The target is a halobacterial output domain-containing protein from Haladaptatus, possibly just one domain of it: MEERVPIADWGEIETNLRRFAPDVDDHGPKLVARMGVARFTVARDGHVTAGMPLHEFDGRADSVVFDHDAGVIRIERAGLTYVFRRP

The starting binder is a nanobody of 120 residues: EVQLLESGGGEVQPGGSLRLSCAASGFTVSSYSMSWYRQAPGKQREWVSEIYKSGYLIYAESVKGRFTISRDNAKNTLYLQMSSLRAEDTAVYYCAKSNIGGGSGEELHWGQGTLVTVKP

Structure prediction before any mutation:
């Protein structure tokens, strides 16, 4: 079951990210989830990074789709999708 | 070996300005997200600002509009330009290389810090 969350729904972004990852830091304008060698960050303006250093996705999102069972986050903007898998 | 060396701290009056530098070695600054943190006496270390590999800039609300993070790739150096300084900005400032790998906290490489004191 996937949970599609618009960036504007920040409370649900935080709830789902904390469910997805055990280590989430709230910096105020952004959340940083750390998962082993990888991180997922999301800012209130929709800026997202995902992956490992040197090989990180970095871009804007309109919504974030959480698939908690599969351990996958999809980052969506204007018909484009980037997939981040929990290591 | 990754090394970070902060400098540029000192004593300033309220409303004053300082530029902090973070000289990096063992890696290329522009290839990673780089950040500044600070720690006031008796308080937990707090995130201040970050420049992402892409050049995206983000700031803690308490410093937005007063501080500017930047980097000079030719000098492999990260900067924090601070202006309109206030007493609450007094802290040891640390630069950090975000995430090399492994778990939370242990994955950040830290410098030794540089002290900023804002006094009348």
């Amino acid at each position: 079951m996937e949970e599609r969350v618009p960036i504007a729904d920040w409370g649900e972004i935080e709830t789902n990210l904390r469910r997805f990852a055990p280590d989430v830091d709230d910096h105020g304008p952004k959340l940083v989830a750390r998962m082993g060698v990888a991180r997922f960050t999301v800012a209130r303006d929709g800026h997202v990074t995902a992956g490992m250093p040197l090989h990180e996705f970095d871009g804007r999102a309109d919504s974030v789709v959480f698939d908690h069972d599969a351990g996958v986050i999809r980052i969506e903007r204007a018909g484009l999708t980037y997939v981040f898998r929990r290591p | 070996e990754v090394q970070l060396l902060e400098s540029g701290g000192g004593e300033v009056q309220p409303g004053g300005s300082l530029r902090l530098s973070c000289a990096a070695s063992g890696f290329t600054v522009s290839s990673y997200s780089m950040s500044w943190y600070r720690q006031a006496p008796g308080k937990q270390r707090e995130w201040v600002s970050e420049i992402y590999k892409s050049g995206y800039l983000i700031y803690a609300e308490s410093v937005k509009g007063r501080f500017t993070i930047s980097r000079d790739n030719a000098k492999n150096t990260l900067y924090l330009q601070m202006s309109s300084l206030r007493a609450e900005d007094t802290a040891v400032y640390y630069c950090a290389k975000s995430n090399i790998g492994g778990g939370s906290g242990e994955e950040l490489h830290w410098g030794q810090g540089t002290l900023v004191t804002v006094k009348p």

The site spans strands and loops of the target, mixing basic K30 and R39 and acidic D45 and D58 with the rings of P29, H47 and P53. The starting nanobody meets it mainly through CDR2, with help from CDR1 and framework residue W47. Numbering is sequential along each chain and follows no antibody scheme. All structures here are computer-generated, and every effect on binding is predicted from them rather than measured.

What is Y56->N + Y59->A likely to do to binding? Likely diminish it greatly. In CDR2, Y56 hydrogen-bonds to target D45 and rests against H47, while binder Y59 only grazes target P29. The variant cannot be placed reliably on the target, perhaps because asparagine lacks the reach and ring of Y56. The starting design stays.

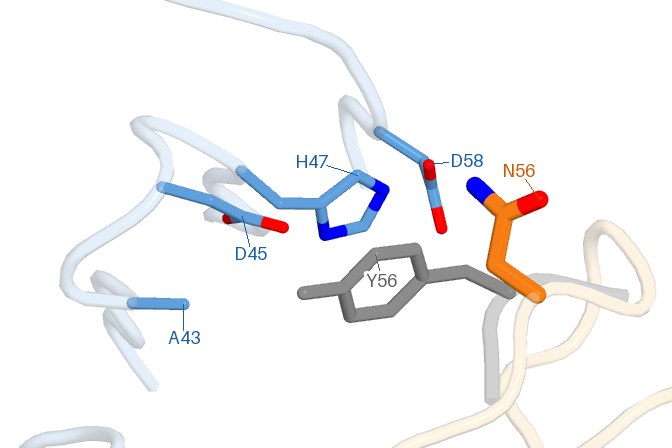
Y56->N is laid onto the earlier design's pose, with the old side chain gray, the new one orange and target residues, including D45 and H47, blue. Dashes in these pictures mark polar contacts in a single prediction; only those that persist from model to model count as bonds in the text.

Is the N99->D + I100->W variant an improvement over the best design so far? Yes, a predicted improvement. Both original CDR3 residues merely brush target P53. D99 makes no lasting contact, but W100 lies against target R39, G51, M52, P53 and E56. Its broad ring plausibly covers surface that isoleucine leaves bare, though neither substitution is tested alone. Both are carried forward.

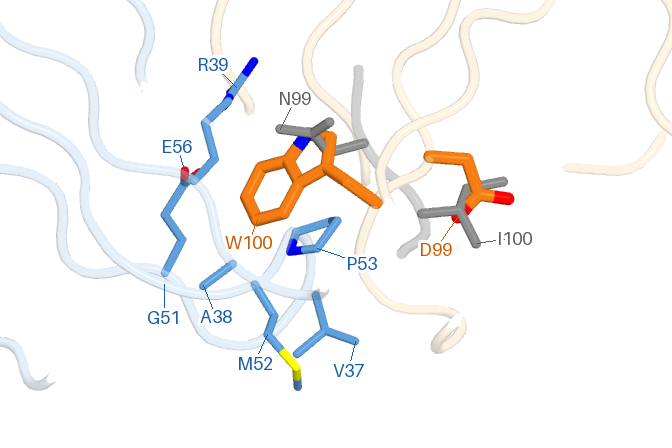
N99->D + I100->W is shown with target R39, G51, M52, P53 and E56.

In which direction does S54->T + Y59->R push predicted binding? Sharply downward. Locally little changes in CDR2: T54 keeps serine's hydrogen bond to target D58, and R59 still skims target P29. The pose shifts, however. Binder K53 gains a salt bridge to target E56, and binder W100 a backbone hydrogen bond to target L54, while binder S33 and E50 lose their links to target R39 and binder Y52 its hydrogen bond to target T41. That exchange appears unfavorable, and the pair is dropped.

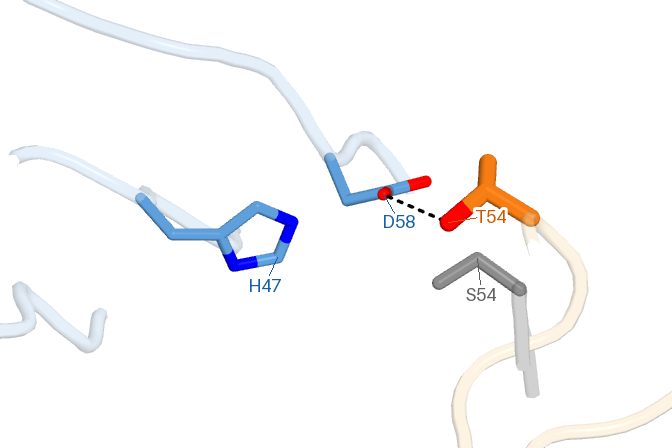
S54->T is shown beside target H47 and D58.

Hypothetically, would Y32->E + G101->I make binding worse or better? Neither, by prediction. Position 32 in CDR1 gives up its contact with target P53, and position 101 in CDR3 its faint touch on target V37. Binder W100 picks up V37, while binder Y52 loses its hydrogen bond to target T41. These changes may be minor or may cancel, and the best design so far stands.

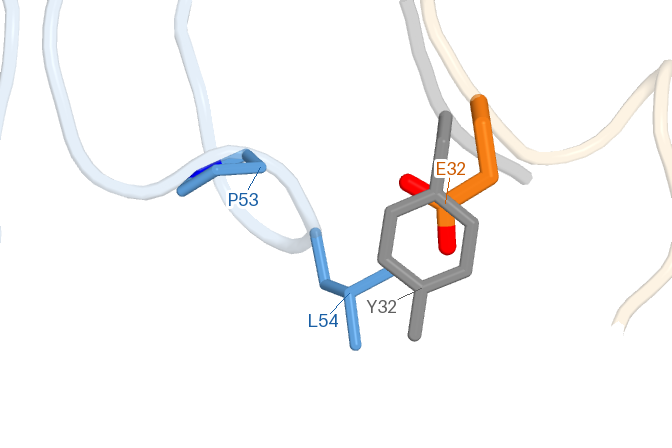
Y32->E is shown near target P53 and L54.

Is the S31->G + I58->L variant a poorer binder than the best design so far? Yes, it is predicted to be far poorer. S31 in CDR1 hardly reaches target P53 and L54, whereas I58 in CDR2 nestles against target P29 and K30. No dependable pose emerges. Leucine is just as hydrophobic but branches differently, so shape may matter here, although glycine could also loosen CDR1. Neither is kept.

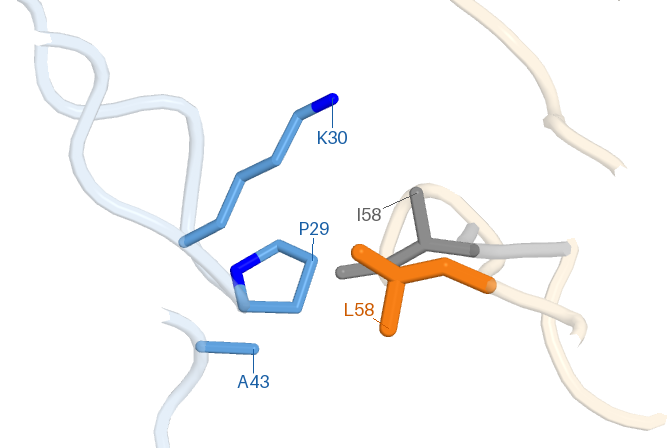
I58->L is shown with target P29, K30 and A43.

Were the binder to carry S98->D + W100->S, how would it fare? Likely better than the best design so far. In CDR3, S98 scarcely meets target R39, but D98 lies against it and forms salt bridges with both R34 and R39. Position 100 trades tryptophan's broad contact for a hydrogen bond to target R34. Pairing a carboxylate with these arginines plausibly outweighs the lost ring, and both substitutions go forward.

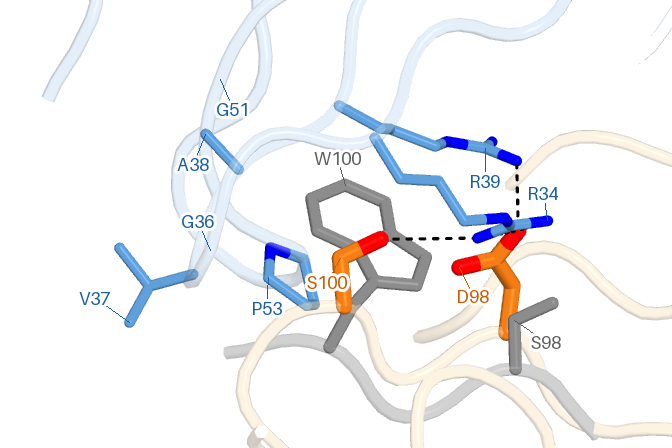
S98->D + W100->S is shown with target R34, R39, G51 and P53.

What is Y52->F + Y56->K likely to do to binding? Likely diminish it severely. Y52 in CDR2 sits against target K30, H47 and T49 and hydrogen-bonds to T41, while binder Y56 engages target D45 and H47. The variant finds no convincing placement and is set aside. Removing one tyrosine's hydroxyl and the other's entire ring may be responsible.

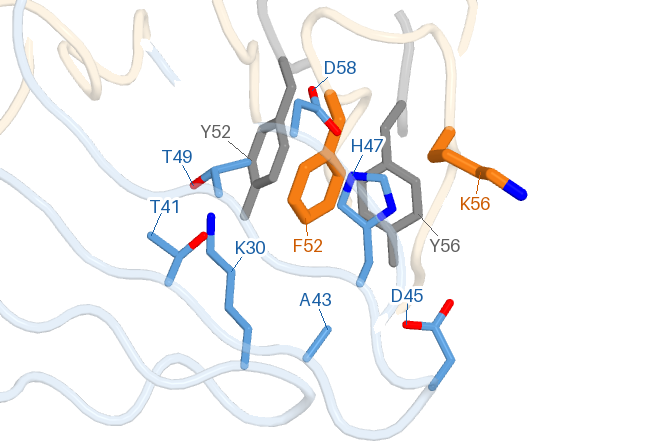
Y52->F + Y56->K is shown with target K30, T41, D45, H47 and T49.

Is the S54->N + Y56->S variant an improvement over the best design so far? No, it is a large predicted step backward. The original CDR2 residues hydrogen-bond to target D58 and D45, respectively. The new pose is too uncertain to read, but serine seems too short to do the work of Y56. The pair is discarded.

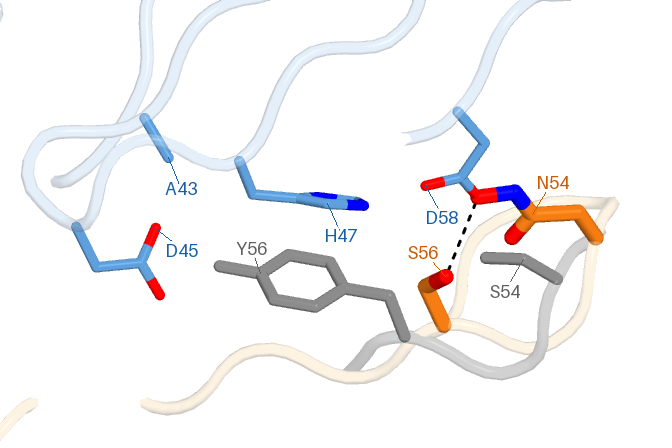
S54->N + Y56->S is shown near target D45, H47 and D58.

In which direction does S31->R + I58->T push modelled binding? Steeply downward. R31 makes fuller contact with target L54 than serine does, but T58 keeps only target K30 and loses P29. Smaller, more polar threonine is probably a poor partner for the proline ring, although the arginine may share the blame. Neither is retained.

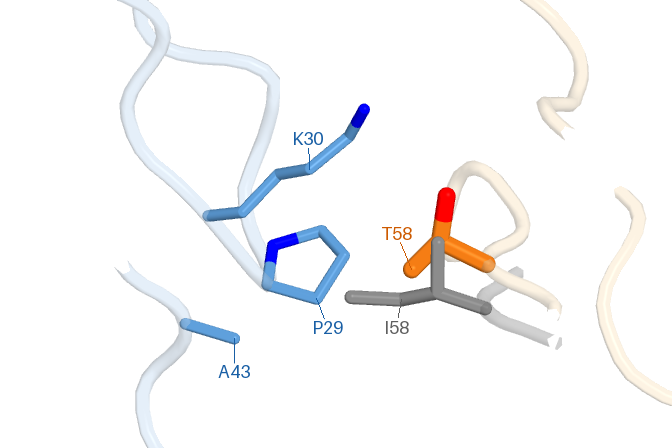
I58->T is shown beside target P29, K30 and A43.

Hypothetically, would S100->W + E107->D make binding worse or better? Better, by prediction. Tryptophan gives up serine's bond to target R34, but hydrogen-bonds to the backbone of target V37 and spreads over V37, A38, R39, G51, M52, P53 and E56. Also in CDR3, E107 touches target R34 but sits near the like charge of target D23; the shorter D107 sheds that proximity and forms a salt bridge with R34.

Elsewhere, binder Y52 gains a hydrogen bond to target K30, binder Y32 leaves target P53, and binder S33 and E50 lose their bonds to target R39. Wider coverage and better charge pairing seem to outweigh these losses. Both substitutions join D98 and D99 in the best design so far.

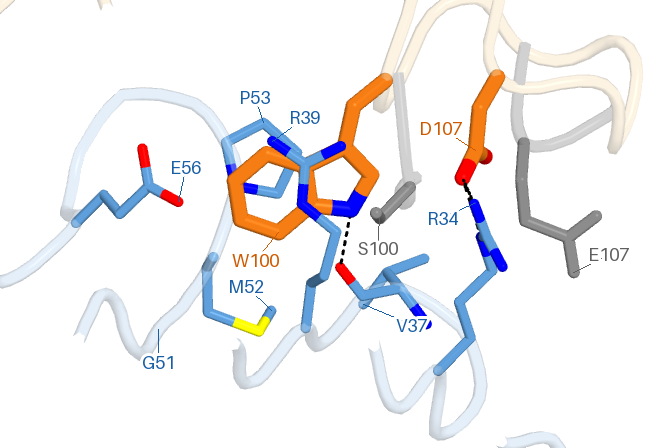
S100->W + E107->D is shown with target R34, V37, R39, M52 and P53.

Is the Y56->L + W100->Y variant a poorer binder than the best design so far? Yes, it is expected to be much poorer. Leucine cannot hydrogen-bond to target D45, and tyrosine offers a smaller ring to the patch around target V37 and P53. With no trustworthy pose, the two effects cannot be separated, and both substitutions are dropped.

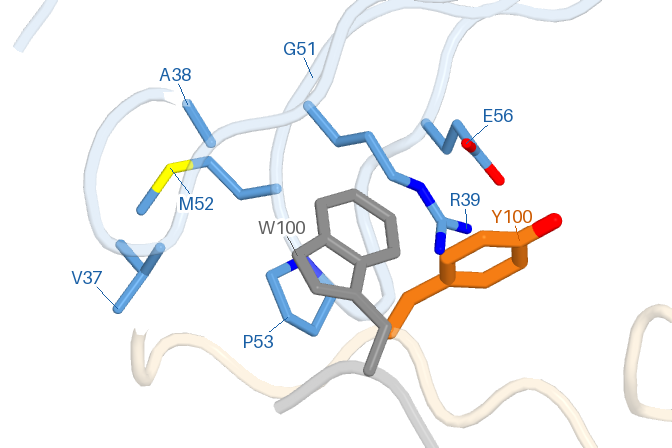
W100->Y is laid onto the earlier design's pose near target V37, R39, M52 and P53.

Were the binder to carry Y56->F + W100->Y, how would it fare? Likely far worse than the best design so far. Phenylalanine keeps a ring that could meet target H47 but lacks the hydroxyl for D45, and again the placement is unresolved. A ring alone may be insufficient at binder position 56, though the change at 100 clouds that inference. Neither goes forward.

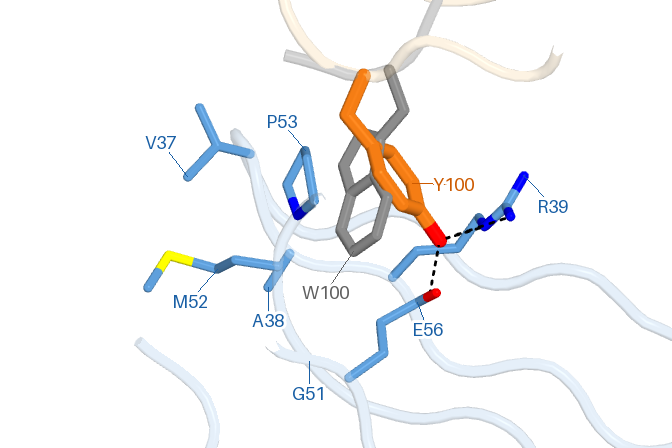
W100->Y is shown with target V37, A38, R39, P53 and E56.

What is Y52->F + Y56->R likely to do to binding? Likely diminish it greatly. Binder Y52 now hydrogen-bonds to target K30, which phenylalanine cannot do. Arginine could in principle pair with target D45 in place of binder Y56, yet no reliable pose results. Opposite charge apparently cannot make up for what the tyrosines supply, and the variant is set aside.

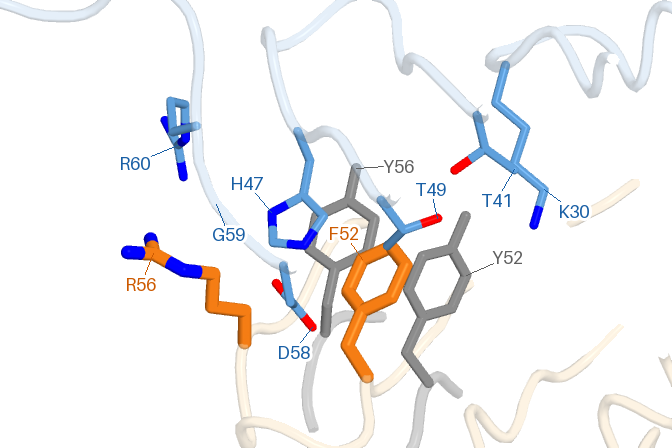
Y52->F + Y56->R is shown with target K30, H47, T49 and D58.

Is the S54->A + Y56->S variant an improvement over the best design so far? No, it is computed to be a long step backward. Alanine removes the hydroxyl that bonds to target D58, and serine the ring that leans on target D45 and H47. The binding arrangement becomes uncertain, plausibly because neighboring CDR2 supports go together. Both original residues stay.

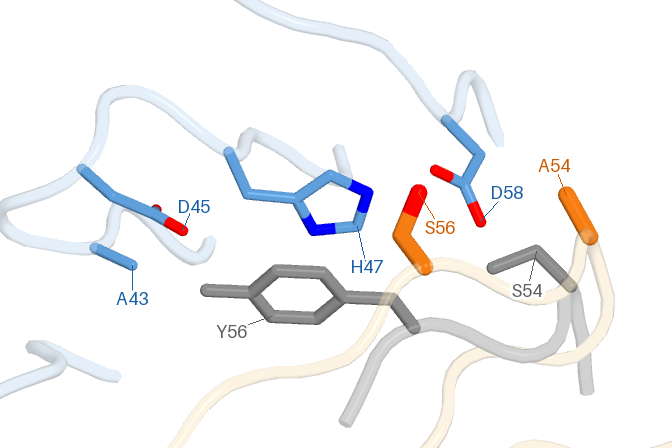
S54->A + Y56->S is shown beside target D45, H47 and D58.

In which direction does Y56->N + G101->V push predicted binding? Far downward. The variant has no well-defined pose. Binder G101 only brushes target P53, and isoleucine there is tolerated in an earlier variant, so suspicion falls mainly on losing the hold of Y56 on target D45 and H47. The pair is not kept.

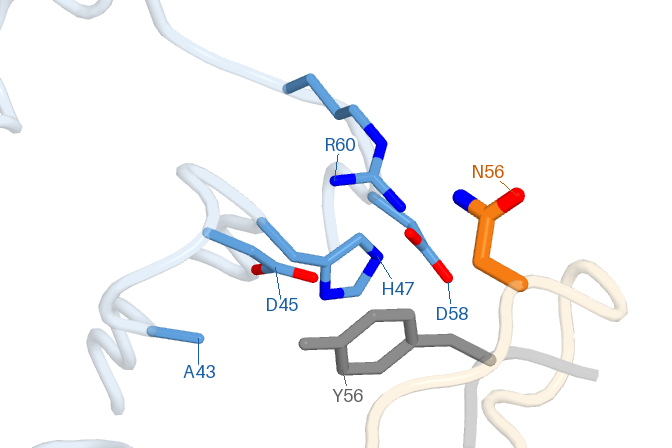
Y56->N is shown with target D45, H47, D58 and R60.

Hypothetically, would Y59->I + W100->Y make binding worse or better? Worse, by prediction. Binder position 59 stays at the fringe of target P29. Y100 retains only target P53 from tryptophan's wide footprint and loses the hydrogen bond to V37, while binder D107 no longer lies snugly against target R34. The smaller ring is the likelier cause, and neither substitution is kept. Since a pose survives here, the larger losses in the other W100->Y variants probably owe much to position 56.

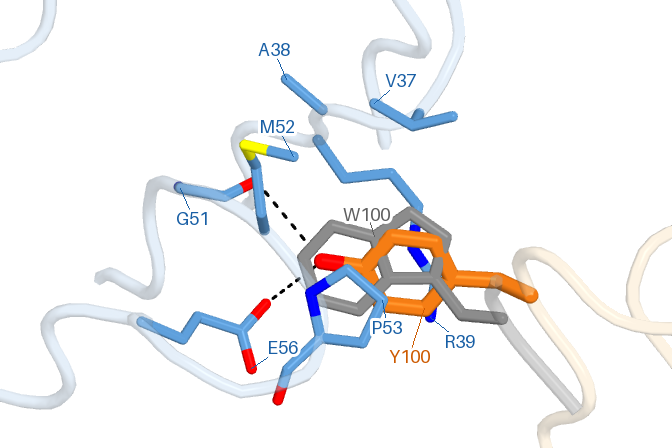
W100->Y is shown near target V37, R39, G51, M52 and P53.

Is the Y56->F + G101->A variant a poorer binder than the best design so far? Yes, far poorer in the prediction. The chemical changes are small, yet the nanobody cannot be positioned with confidence. This suggests that the hydrogen bond from its Y56 to target D45 matters, although alanine might also restrict CDR3. The variant is dropped.

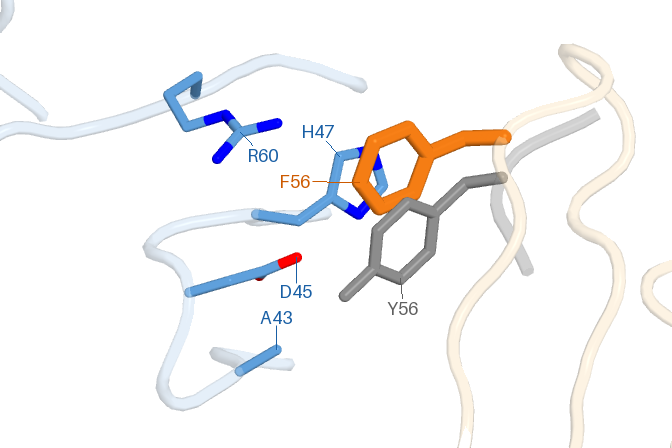
Y56->F is shown with target A43, D45, H47 and R60.

Were the binder to carry S33->R + I58->L, how would it fare? Likely much worse than the best design so far. S33 in CDR1 has no persistent contact at this stage, while binder I58 rests on target P29 and K30. No credible pose remains to explain the loss. Leucine may again fit badly, or arginine may be unwelcome near target R39. Neither is adopted.

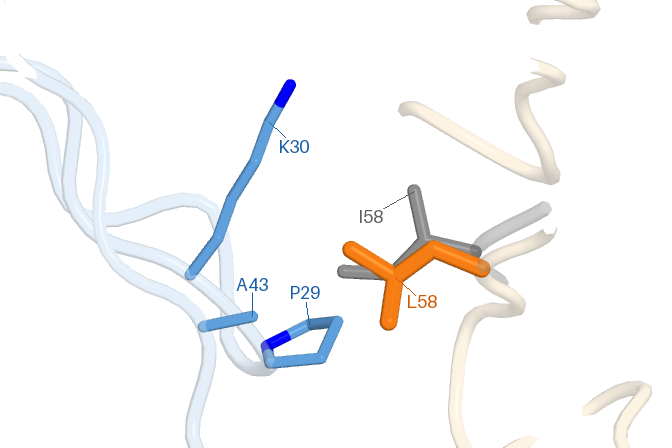
I58->L is shown near target P29, K30 and A43.

The best design overall carries S98->D + N99->D + I100->W + E107->D, all in CDR3. It is predicted to bind far better than the start, with moderate confidence in the modelled interface. Its sequence is: EVQLLESGGGEVQPGGSLRLSCAASGFTVSSYSMSWYRQAPGKQREWVSEIYKSGYLIYAESVKGRFTISRDNAKNTLYLQMSSLRAEDTAVYYCAKDDWGGGSGEDLHWGQGTLVTVKP

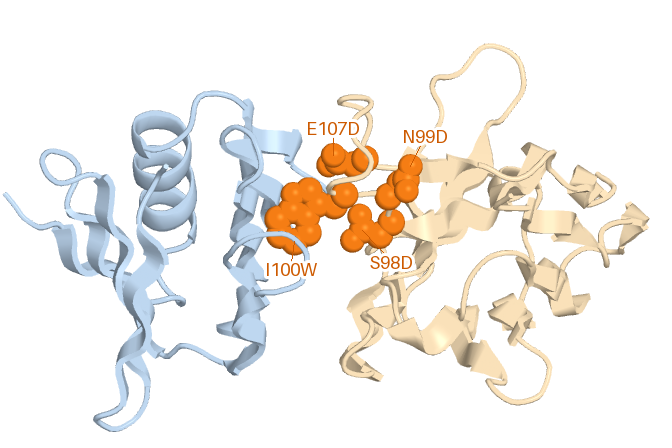
The whole final complex is shown with the target pale blue, the binder pale orange and side chains that differ from the start as orange spheres.

What, then, does this target want from a binder? In CDR3, the predictions favor aspartates at 98 and 107, facing target R39 and R34, and tryptophan at 100, covering the patch around target V37 and P53 while hydrogen-bonding to the backbone. Binder D99 comes along without a clear role.

In CDR2, they favor Y56 for target D45 and H47, Y52 for target K30, H47 and T49, a small hydroxyl at 54 for target D58, and isoleucine at 58 for target P29 and K30. Binder E50 pairs with target K30, and framework W47 covers target H27, P29 and K30, though neither is varied.

Because substitutions come in pairs, each residue's share is an inference. Even so, the predictions argue most consistently against replacing binder Y56, even with phenylalanine, and also against reshaping I58, altering Y52 or S54, or shrinking W100 to tyrosine.